Antibody recognition of a MerR family transcriptional regulator

An arginine stands out from a helix of the target, a MerR family DNA-binding transcriptional regulator from Pseudonocardiaceae, and meets both chains of the starting antibody Fv. All structures and binding effects described here are computed predictions, not experimental measurements.

Target sequence: MKIGELARTTGVSPRLLRYYEEQGLLVSHRVGTGHRRYAADAPTVVGHIRTLLAAGLPTSVIRGVLPCVTGAGPRLHECVVGVLRDQLRGVDERIGALRQTRAALADLLATAEQHHDTDQDVDQDTPDQRQTAPVVRSVA

Starting design: VH: EVQLVESGGGLVQPGGSLRLSCAASGFTLSDYWMHWVRQAPGKGLEWVGAIYSEDDITNYADSVKGRFTISADTSKNTAYLQMNSLRAEDTAVYYCARFDEDSVFLIFDYWGQGTLVTVSS VL: DIQMTQSPSSLSASVGDRVTITCRASQVIHIFLAWYQQKPGKAPKLLIYAAAILQSGVPSRFSGSGSGTDFTLTISSLQPEDFATYYCQQNLYLPWTFGQGTKVEIK

Computed backbone of the complex, before any changes:
């Protein structure tokens, strides 16, 4: 099919479809009139590309797993499961780090609000310099 | 400032025709999917169709296919909805909306204020 | 077509209340869900996209959650300007479809 038909059936602009091709995620061939042609399963492949991008996968990872997931169905093949598990583990680790940063900021805010509410310094519950510096830097 | 202004709504008899306009400002209309979404009185939102005018690509909801035609005039930065063979169930406020097409997500980020179409005998 | 079902169809609440609205898709849409607010006589306004990301200029009392088929919009502390109708919308597959709406009214 031509790029215009692919855009019509997917609701994705030709500009974005060309971007997917430039990133190596979508494949076309030049036939006859020199126009680009896409395979009959291209609308399904576009759906997979959008789904994997929405999951936060880098384009390099998506290029590696698309051959495993390309086909008629939305099902993921076993060859991609290991890659997705590794990506999910990395995301879970980042969430854990962000939760620790959030907790530290919440503690600092509570301490500052106690000083404001009492018009007086709060006793030595304020985190020391070593504790706050490393957490702040890891967030930045 | 991004703005969308619909016009051309009014009262029309069943089987009649009406043409709506969506004048865009603050952006180049041909760079975006432009959509029509309608809302019958007291009802929810229904997607009608869209145009990507740079490439003259259109698509339509099944409920309007063959009766409605979407076009654009890029020199006026305006999209159009030609409605033919109108039915009572086409009575609605018609909105035009811009579809922001980032690399991942597709969203209606700007809407016009709408124009009312009433189809009654 | 992907059907979007909201619950409840309407609710009454007071200023300061926590409000929760749910949206269910008839098939998996991953995170391809947007939430819109519509006040009477006005066009819809985008609040949240990608299930949980706030649009620029939207107050932080609004939040979204969910993935797959079940989604939630939460208003943590309802304000007078939040009395409106809320719509979810899927944008994974054509045709683009909306929930039937949830009207949030003053108690």
């Amino acid at each position: 099919m031509k790029i215009g038909e692919l855009a019509r059936t997917t609701g994705v602009s030709p500009r974005l479809l060309r971007y997917y091709e430039e990133q190596g995620l979508l494949v076309s061939h030049r036939v006859g009139t020199g126009h680009r042609r896409y395979a009959a399963d291209a609308p399904t492949v576009v759906g997979h590309i959008r789904t994997l991008l929405a999951a936060g996968l880098p384009t390099s990872v998506i290029r590696g797993v698309l051959p495993c997931v390309t086909g008629a169905g939305p099902r993921l093949h076993e060859c991609v499961v290991g890659v997705l598990r590794d990506q999910l583990r990395g995301v879970d680790e980042r969430i854990g780090a962000l939760r620790q940063t959030r907790a530290a900021l919440a503690d600092l805010l509570a301490t500052a609000e106690q000083h404001h509410d009492t018009d007086q310094d709060v006793d030595q519950d304020t985190p020391d310099q070593r504790q706050t510096a490393p957490v702040v830097r890891s967030v930045a | 400032e991004v703005q969308l202004v619909e016009s051309g709504g009014g009262l029309v008899q069943p089987g009649g025709s009406l043409r709506l306009s969506c004048a865009a400002s603050g952006f180049t209309l041909s760079d975006y999917w432009m959509h029509w979404v309608r809302q019958a009185p007291g009802k929810g939102l229904e997607w009608v169709g869209a145009i990507y005018s740079e490439d003259d690509i259109t698509n339509y909801a099944d409920s309007v296919k063959g009766r409605f035609t979407i076009s654009a005039d890029t020199s006026k930065n305006t999209a159009y909805l030609q409605m033919n063979s109108l039915r009572a169930e086409d009575t609605a406020v018609y909105y035009c909306a811009r579809f922001d097409e980032d690399s991942v997500f597709l969203i209606f980020d700007y809407w016009g204020q709408g124009t009312l179409v009433t189809v009654s005998s | 077509d992907i059907q979007m079902t909201q619950s409840p169809s309407s609710l009454s609440a007071s200023v300061g209340d926590r409000v929760t609205i749910t949206c269910r898709a008839s098939q998996v849409i991953h995170i391809f869900l947007a939430w819109y607010q519509q006040k009477p006589g006005k066009a819809p306004k985008l609040l949240i996209y990608a299930a949980a990301i706030l649009q620029s200029g939207v107050p932080s009392r609004f939040s979204g959650s969910g993935s797959g088929t079940d989604f939630t919009l939460t208003i943590s502390s309802l304000q007078p300007e939040d009395f409106a109708t809320y719509y979810c919308q899927q944008n994974l597959y054509l045709p683009w479809t909306f929930g039937q709406g949830t009207k949030v009214e003053i108690k």

Numbering runs sequentially along each chain, and antibody residues are marked VH or VL. The arginine, target Arg50, shares its helix with Thr51 and Ala54. The site also takes in the target's Gly11 to Ser13 loop and the helices flanking it.

The first variant, VH Glu101Asn, replaces a glutamate that hydrogen-bonds to target Ser13 and rests against Leu16. Predicted binding is about the same, and the starting design stays. The shorter asparagine only grazes those residues, but small gains elsewhere, including VH Trp33 against target Ala7, may compensate.

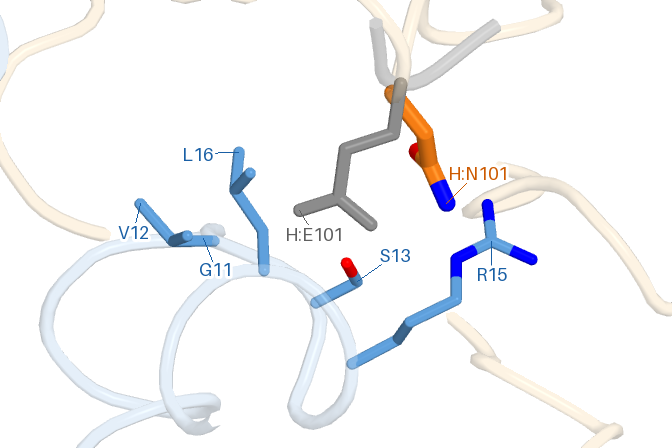
VH Glu101Asn near target Ser13, Arg15 and Leu16, with the old side chain gray, the new one orange and the target's residues blue. Here and below, any dashes link polar atoms that lie close in one sampled model; the description keeps to bonds found in a majority of the models.

VH Tyr52Arg/Ser103Asp changes a tyrosine lying against target Ser13 and Pro14, and a serine whose backbone hydrogen-bonds to target Tyr20. The pair is predicted to weaken binding. The arginine keeps Ser13 but loses Pro14, and the aspartate finds no lasting partner. Aromatic rings suit proline, so losing that pairing may matter, though neither edit is tested alone.

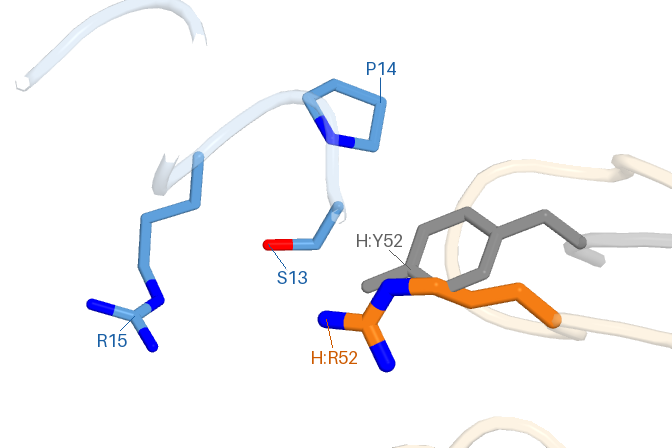
VH Tyr52Arg beside target Ser13, Pro14 and Arg15.

VL Phe32Trp enlarges a CDR-L1 ring that covers target Arg50, Thr51 and Ala54. Predicted binding is stronger, and this becomes the best design so far. Tryptophan covers the same residues and adds a hydrogen bond to Thr51. The indole probably helps by combining a broad face with an NH donor, which phenylalanine lacks. Farther away, VH Asp55 gains a salt bridge to target Arg18.

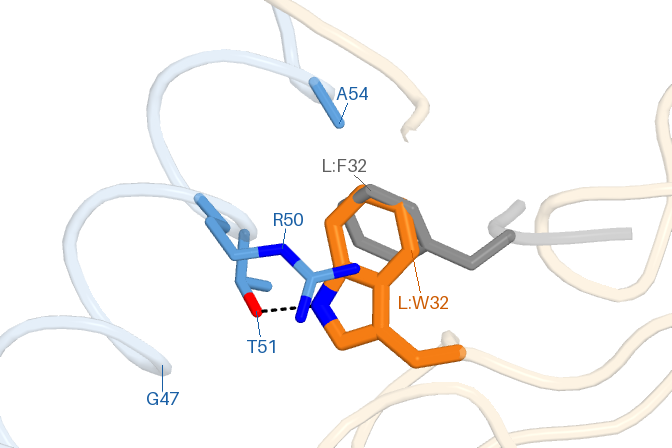
VL Phe32Trp with target Arg50, Thr51 and Ala54.

VH Ser103Ile alters a CDR-H3 serine that now has no stable contact with the target. Predicted binding hardly changes, so serine stays. Isoleucine leans on target Tyr19 and makes a backbone hydrogen bond to Tyr20, but these contacts apparently add little.

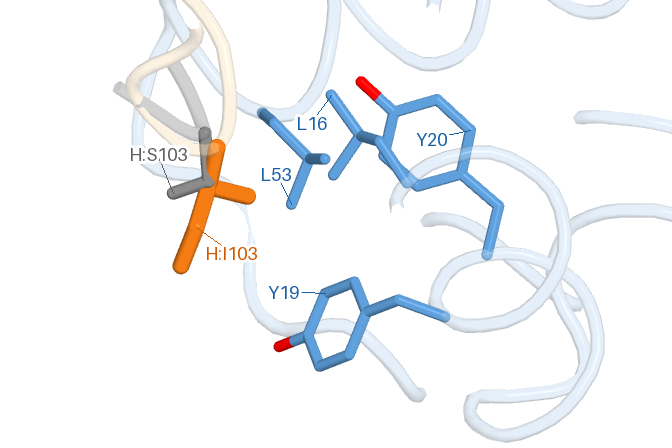
VH Ser103Ile near target Tyr19 and Tyr20.

In VH Trp33Lys/Glu101Leu, the outgoing tryptophan spans target Ala7 and the loop, hydrogen-bonding to the Gly11 backbone, while the glutamate bonds to target Ser13 and pairs with Arg15. This variant is less likely to bind, by the model. Both replacements merely brush the loop, and those polar links disappear. Loss of the indole's cover is a plausible cause, although the leucine may contribute.

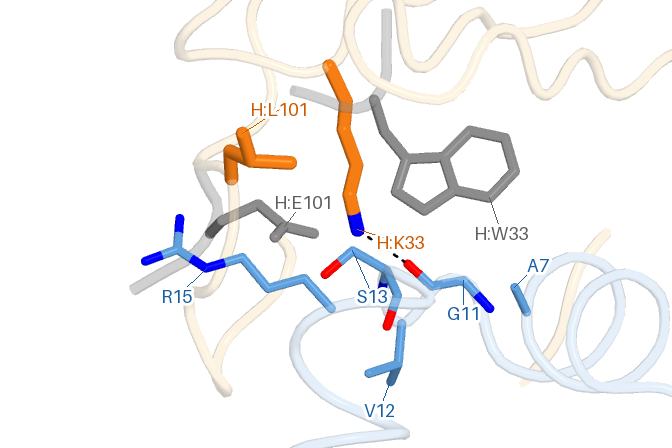
VH Trp33Lys/Glu101Leu with target Ala7, Gly11, Ser13 and Arg15.

VL Leu92Ile edits a CDR-L3 residue whose backbone hydrogen-bonds to target Arg50. Predicted binding is weaker. That bond is lost, and isoleucine scarcely reaches target Thr10 and Arg50, although the VH Val104 backbone picks up a bond to the arginine. Branching closer to the main chain may shift the VL backbone out of position.

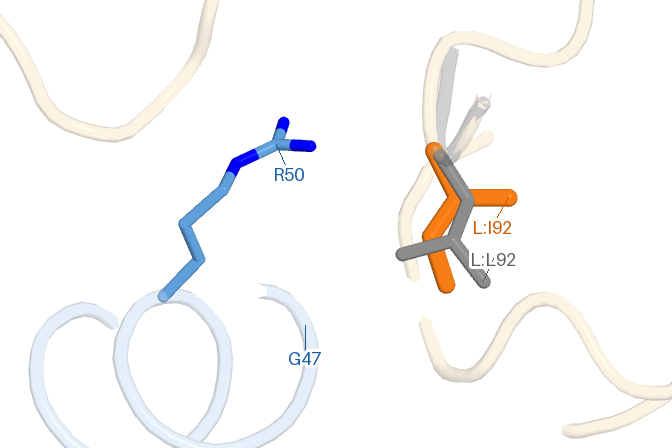
VL Leu92Ile beside target Gly47 and Arg50.

VH Leu106Lys/VL Leu94Lys replaces a VH leucine resting on target Arg50 and a VL leucine that touches target Arg8 and Gly11 and bonds, backbone to backbone, with Thr9. Predicted binding is far weaker. The model finds no reliable arrangement of the complex, so new contacts cannot be described. Positive charges near the target's arginines may be repelled, and lysine is costly to bury.

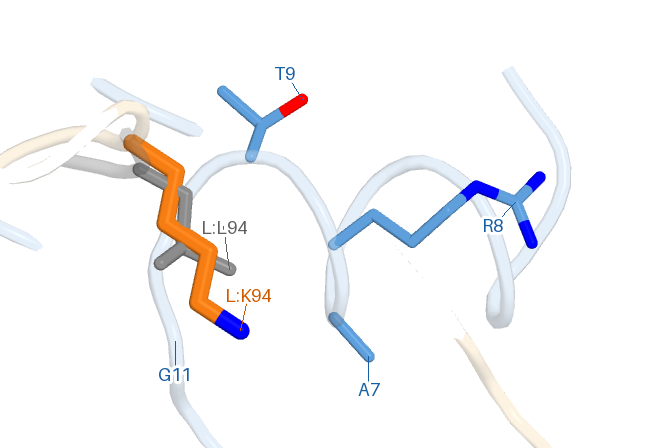
VL Leu94Lys with target Arg8, Thr9 and Gly11.

VH Leu106Phe changes the same CDR-H3 leucine next to target Arg50. The edit is predicted to strengthen binding and is carried forward with VL Trp32. Phenylalanine reaches target Leu16 as well as Arg50, and VL Asn91 gains a further hydrogen bond to the arginine. The larger, uncharged ring probably fills space between the two target helices and steadies Arg50.

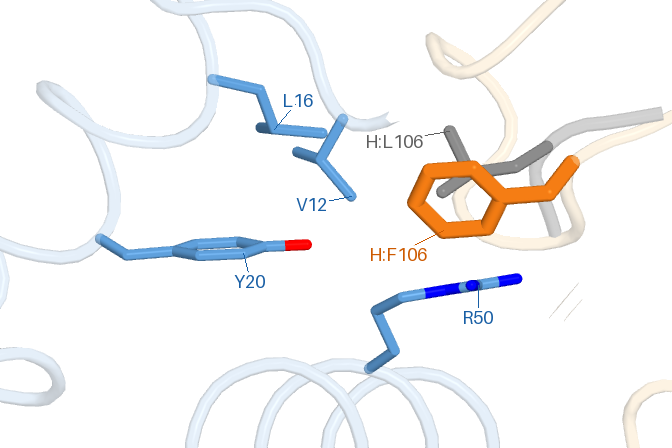
VH Leu106Phe among target Val12, Leu16, Tyr20 and Arg50.

VL Asn91Thr replaces that asparagine, which now holds target Arg50 through both backbone and side chain. The variant is about as likely to bind, by the model, and is not kept. Threonine retains the backbone bond only, suggesting that the side-chain bond is dispensable, though contacts around target Arg15 also rearrange.

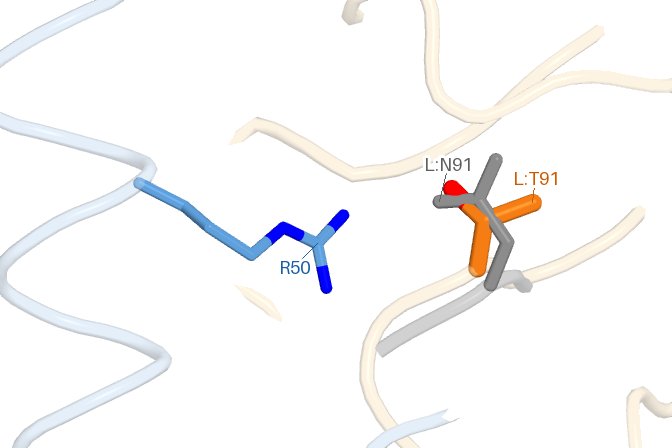
VL Asn91Thr at target Arg50, with the old binder laid onto the new pose.

VH Trp33Phe/VL Tyr93Ser changes the tryptophan over the target loop and a tyrosine that touches target Pro43 and hydrogen-bonds to its backbone. Together the edits are predicted to weaken binding. Phenylalanine still covers the loop but loses target Ala7 and the bond to Gly11, while serine gives up Pro43. Either loss could be responsible.

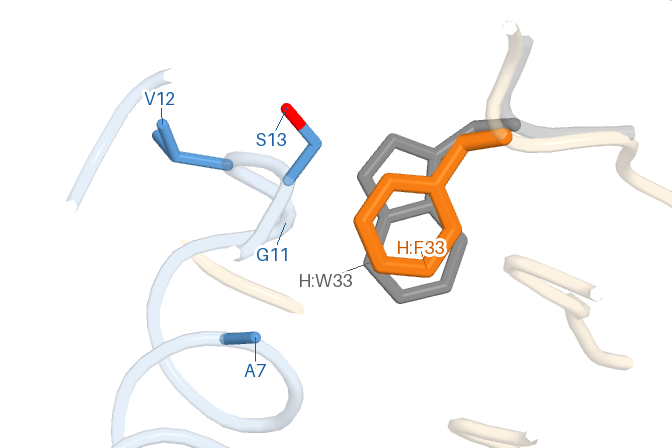
VH Trp33Phe with target Ala7, Gly11, Val12 and Ser13.

VL Trp32Tyr exchanges the indole that covers target Arg50, Thr51 and Ala54 and hydrogen-bonds to Thr51. By the model, this variant is far less likely to bind. Tyrosine bonds to the backbone of Arg50 and Thr51 but no longer lies against Thr51, and polar links elsewhere to target Arg15, Pro43 and Arg50 vanish. Accommodating the hydroxyl may displace the antibody, although the contacts do not fully explain so large an effect.

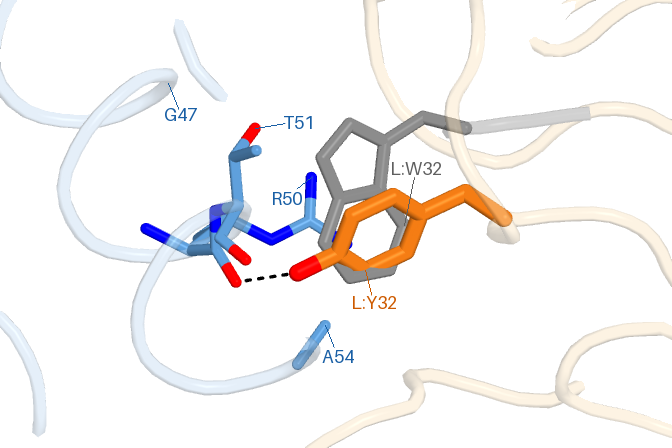
VL Trp32Tyr near target Gly47, Arg50, Thr51 and Ala54.

VL Tyr93Phe/Trp96Phe trims two CDR-L3 aromatics, the tyrosine bonded to target Pro43 and a tryptophan touching target Gly11. Predicted binding is stronger, and both edits join the best design so far. VL Phe93 lacks the hydrogen bond but nestles against target Thr9, Thr10 and Pro43, while VL Phe96 only skims Thr10 and Gly11. Broader nonpolar contact at the first position, or extra room at the second, may explain the gain.

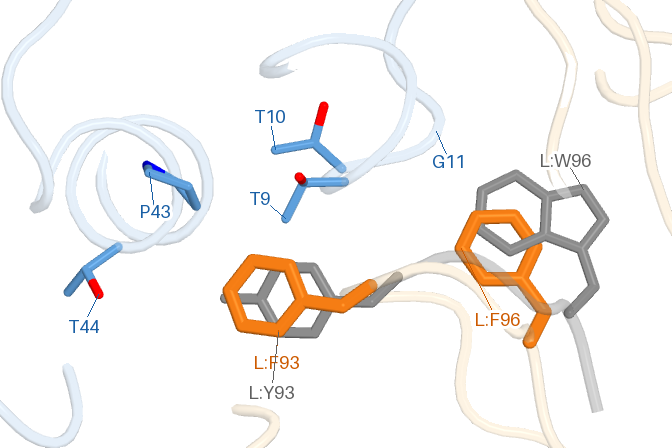
VL Tyr93Phe/Trp96Phe with target Thr9, Thr10, Gly11 and Pro43.

VH Asn59Thr edits a CDR-H2 asparagine that lies along target Arg8 and hydrogen-bonds to its backbone. Predicted binding holds about level, and asparagine is retained. Threonine keeps the contact without the bond, which therefore seems to contribute little.

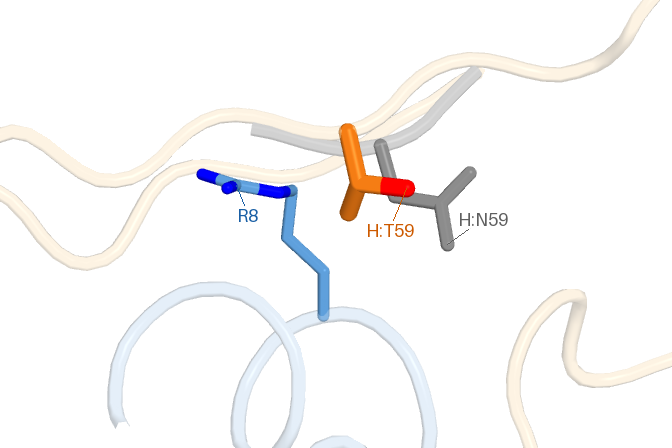
VH Asn59Thr beside target Arg8.

VH Asp31Glu lengthens a CDR-H1 acid at the fringe of target Arg15. The model sees no appreciable change in binding, and aspartate stays. Glutamate remains just as peripheral, so the added reach apparently brings no useful pairing.

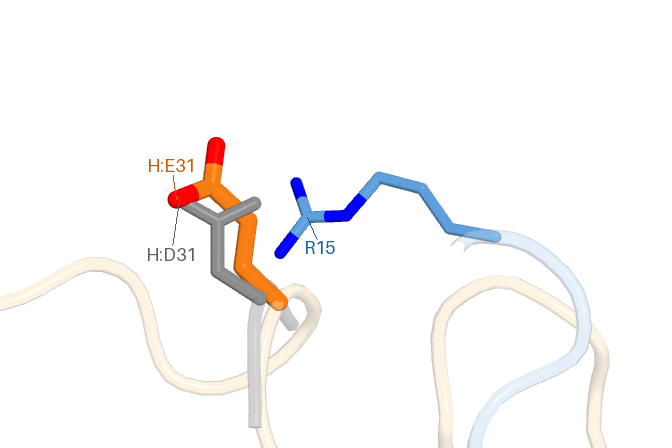
VH Asp31Glu near target Arg15.

VH Asp102Ser/VL Tyr49Lys replaces an aspartate salt-bridged to target Arg15 and a framework tyrosine with no persistent target contact. Predicted binding is essentially unchanged, and neither edit is kept. Neither new residue engages the target steadily, but VH Glu54 now pairs with Arg15, perhaps making up for the lost bridge.

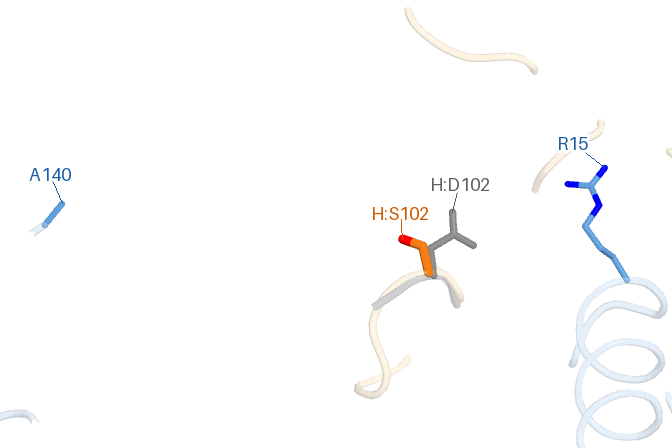
VH Asp102Ser with target Arg15 and Ala140.

The best design overall carries VH Leu106Phe and VL Phe32Trp/Tyr93Phe/Trp96Phe, and its predicted binding is far stronger than that of the start.

Final design: VH: EVQLVESGGGLVQPGGSLRLSCAASGFTLSDYWMHWVRQAPGKGLEWVGAIYSEDDITNYADSVKGRFTISADTSKNTAYLQMNSLRAEDTAVYYCARFDEDSVFFIFDYWGQGTLVTVSS VL: DIQMTQSPSSLSASVGDRVTITCRASQVIHIWLAWYQQKPGKAPKLLIYAAAILQSGVPSRFSGSGSGTDFTLTISSLQPEDFATYYCQQNLFLPFTFGQGTKVEIK

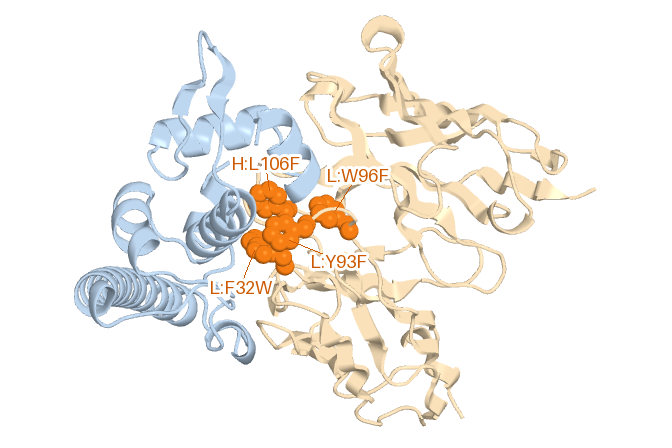
The whole final complex, with the target pale blue, the binder pale orange and the side chains that differ from the start as orange spheres.

The predictions favor an aromatic setting for target Arg50: tryptophan at VL 32, which also bonds to target Thr51, and phenylalanine at VH 106, which reaches target Leu16. The backbones of VL 91 and 92 supply the arginine's hydrogen bonds, with leucine preferred to isoleucine at VL 92. On the evidence of paired edits, the predictions also favor tryptophan at VH 33 over the target loop, tyrosine at VH 52 beside target Pro14, and phenylalanines at VL 93 and 96. Individual polar side chains at VH 31, 59, 101 and 102 and VL 91 appear more replaceable. The changes the model disfavors most are tyrosine at VL 32 and lysines placed together at VH 106 and VL 94, where the target's arginines seem better served by nonpolar neighbors.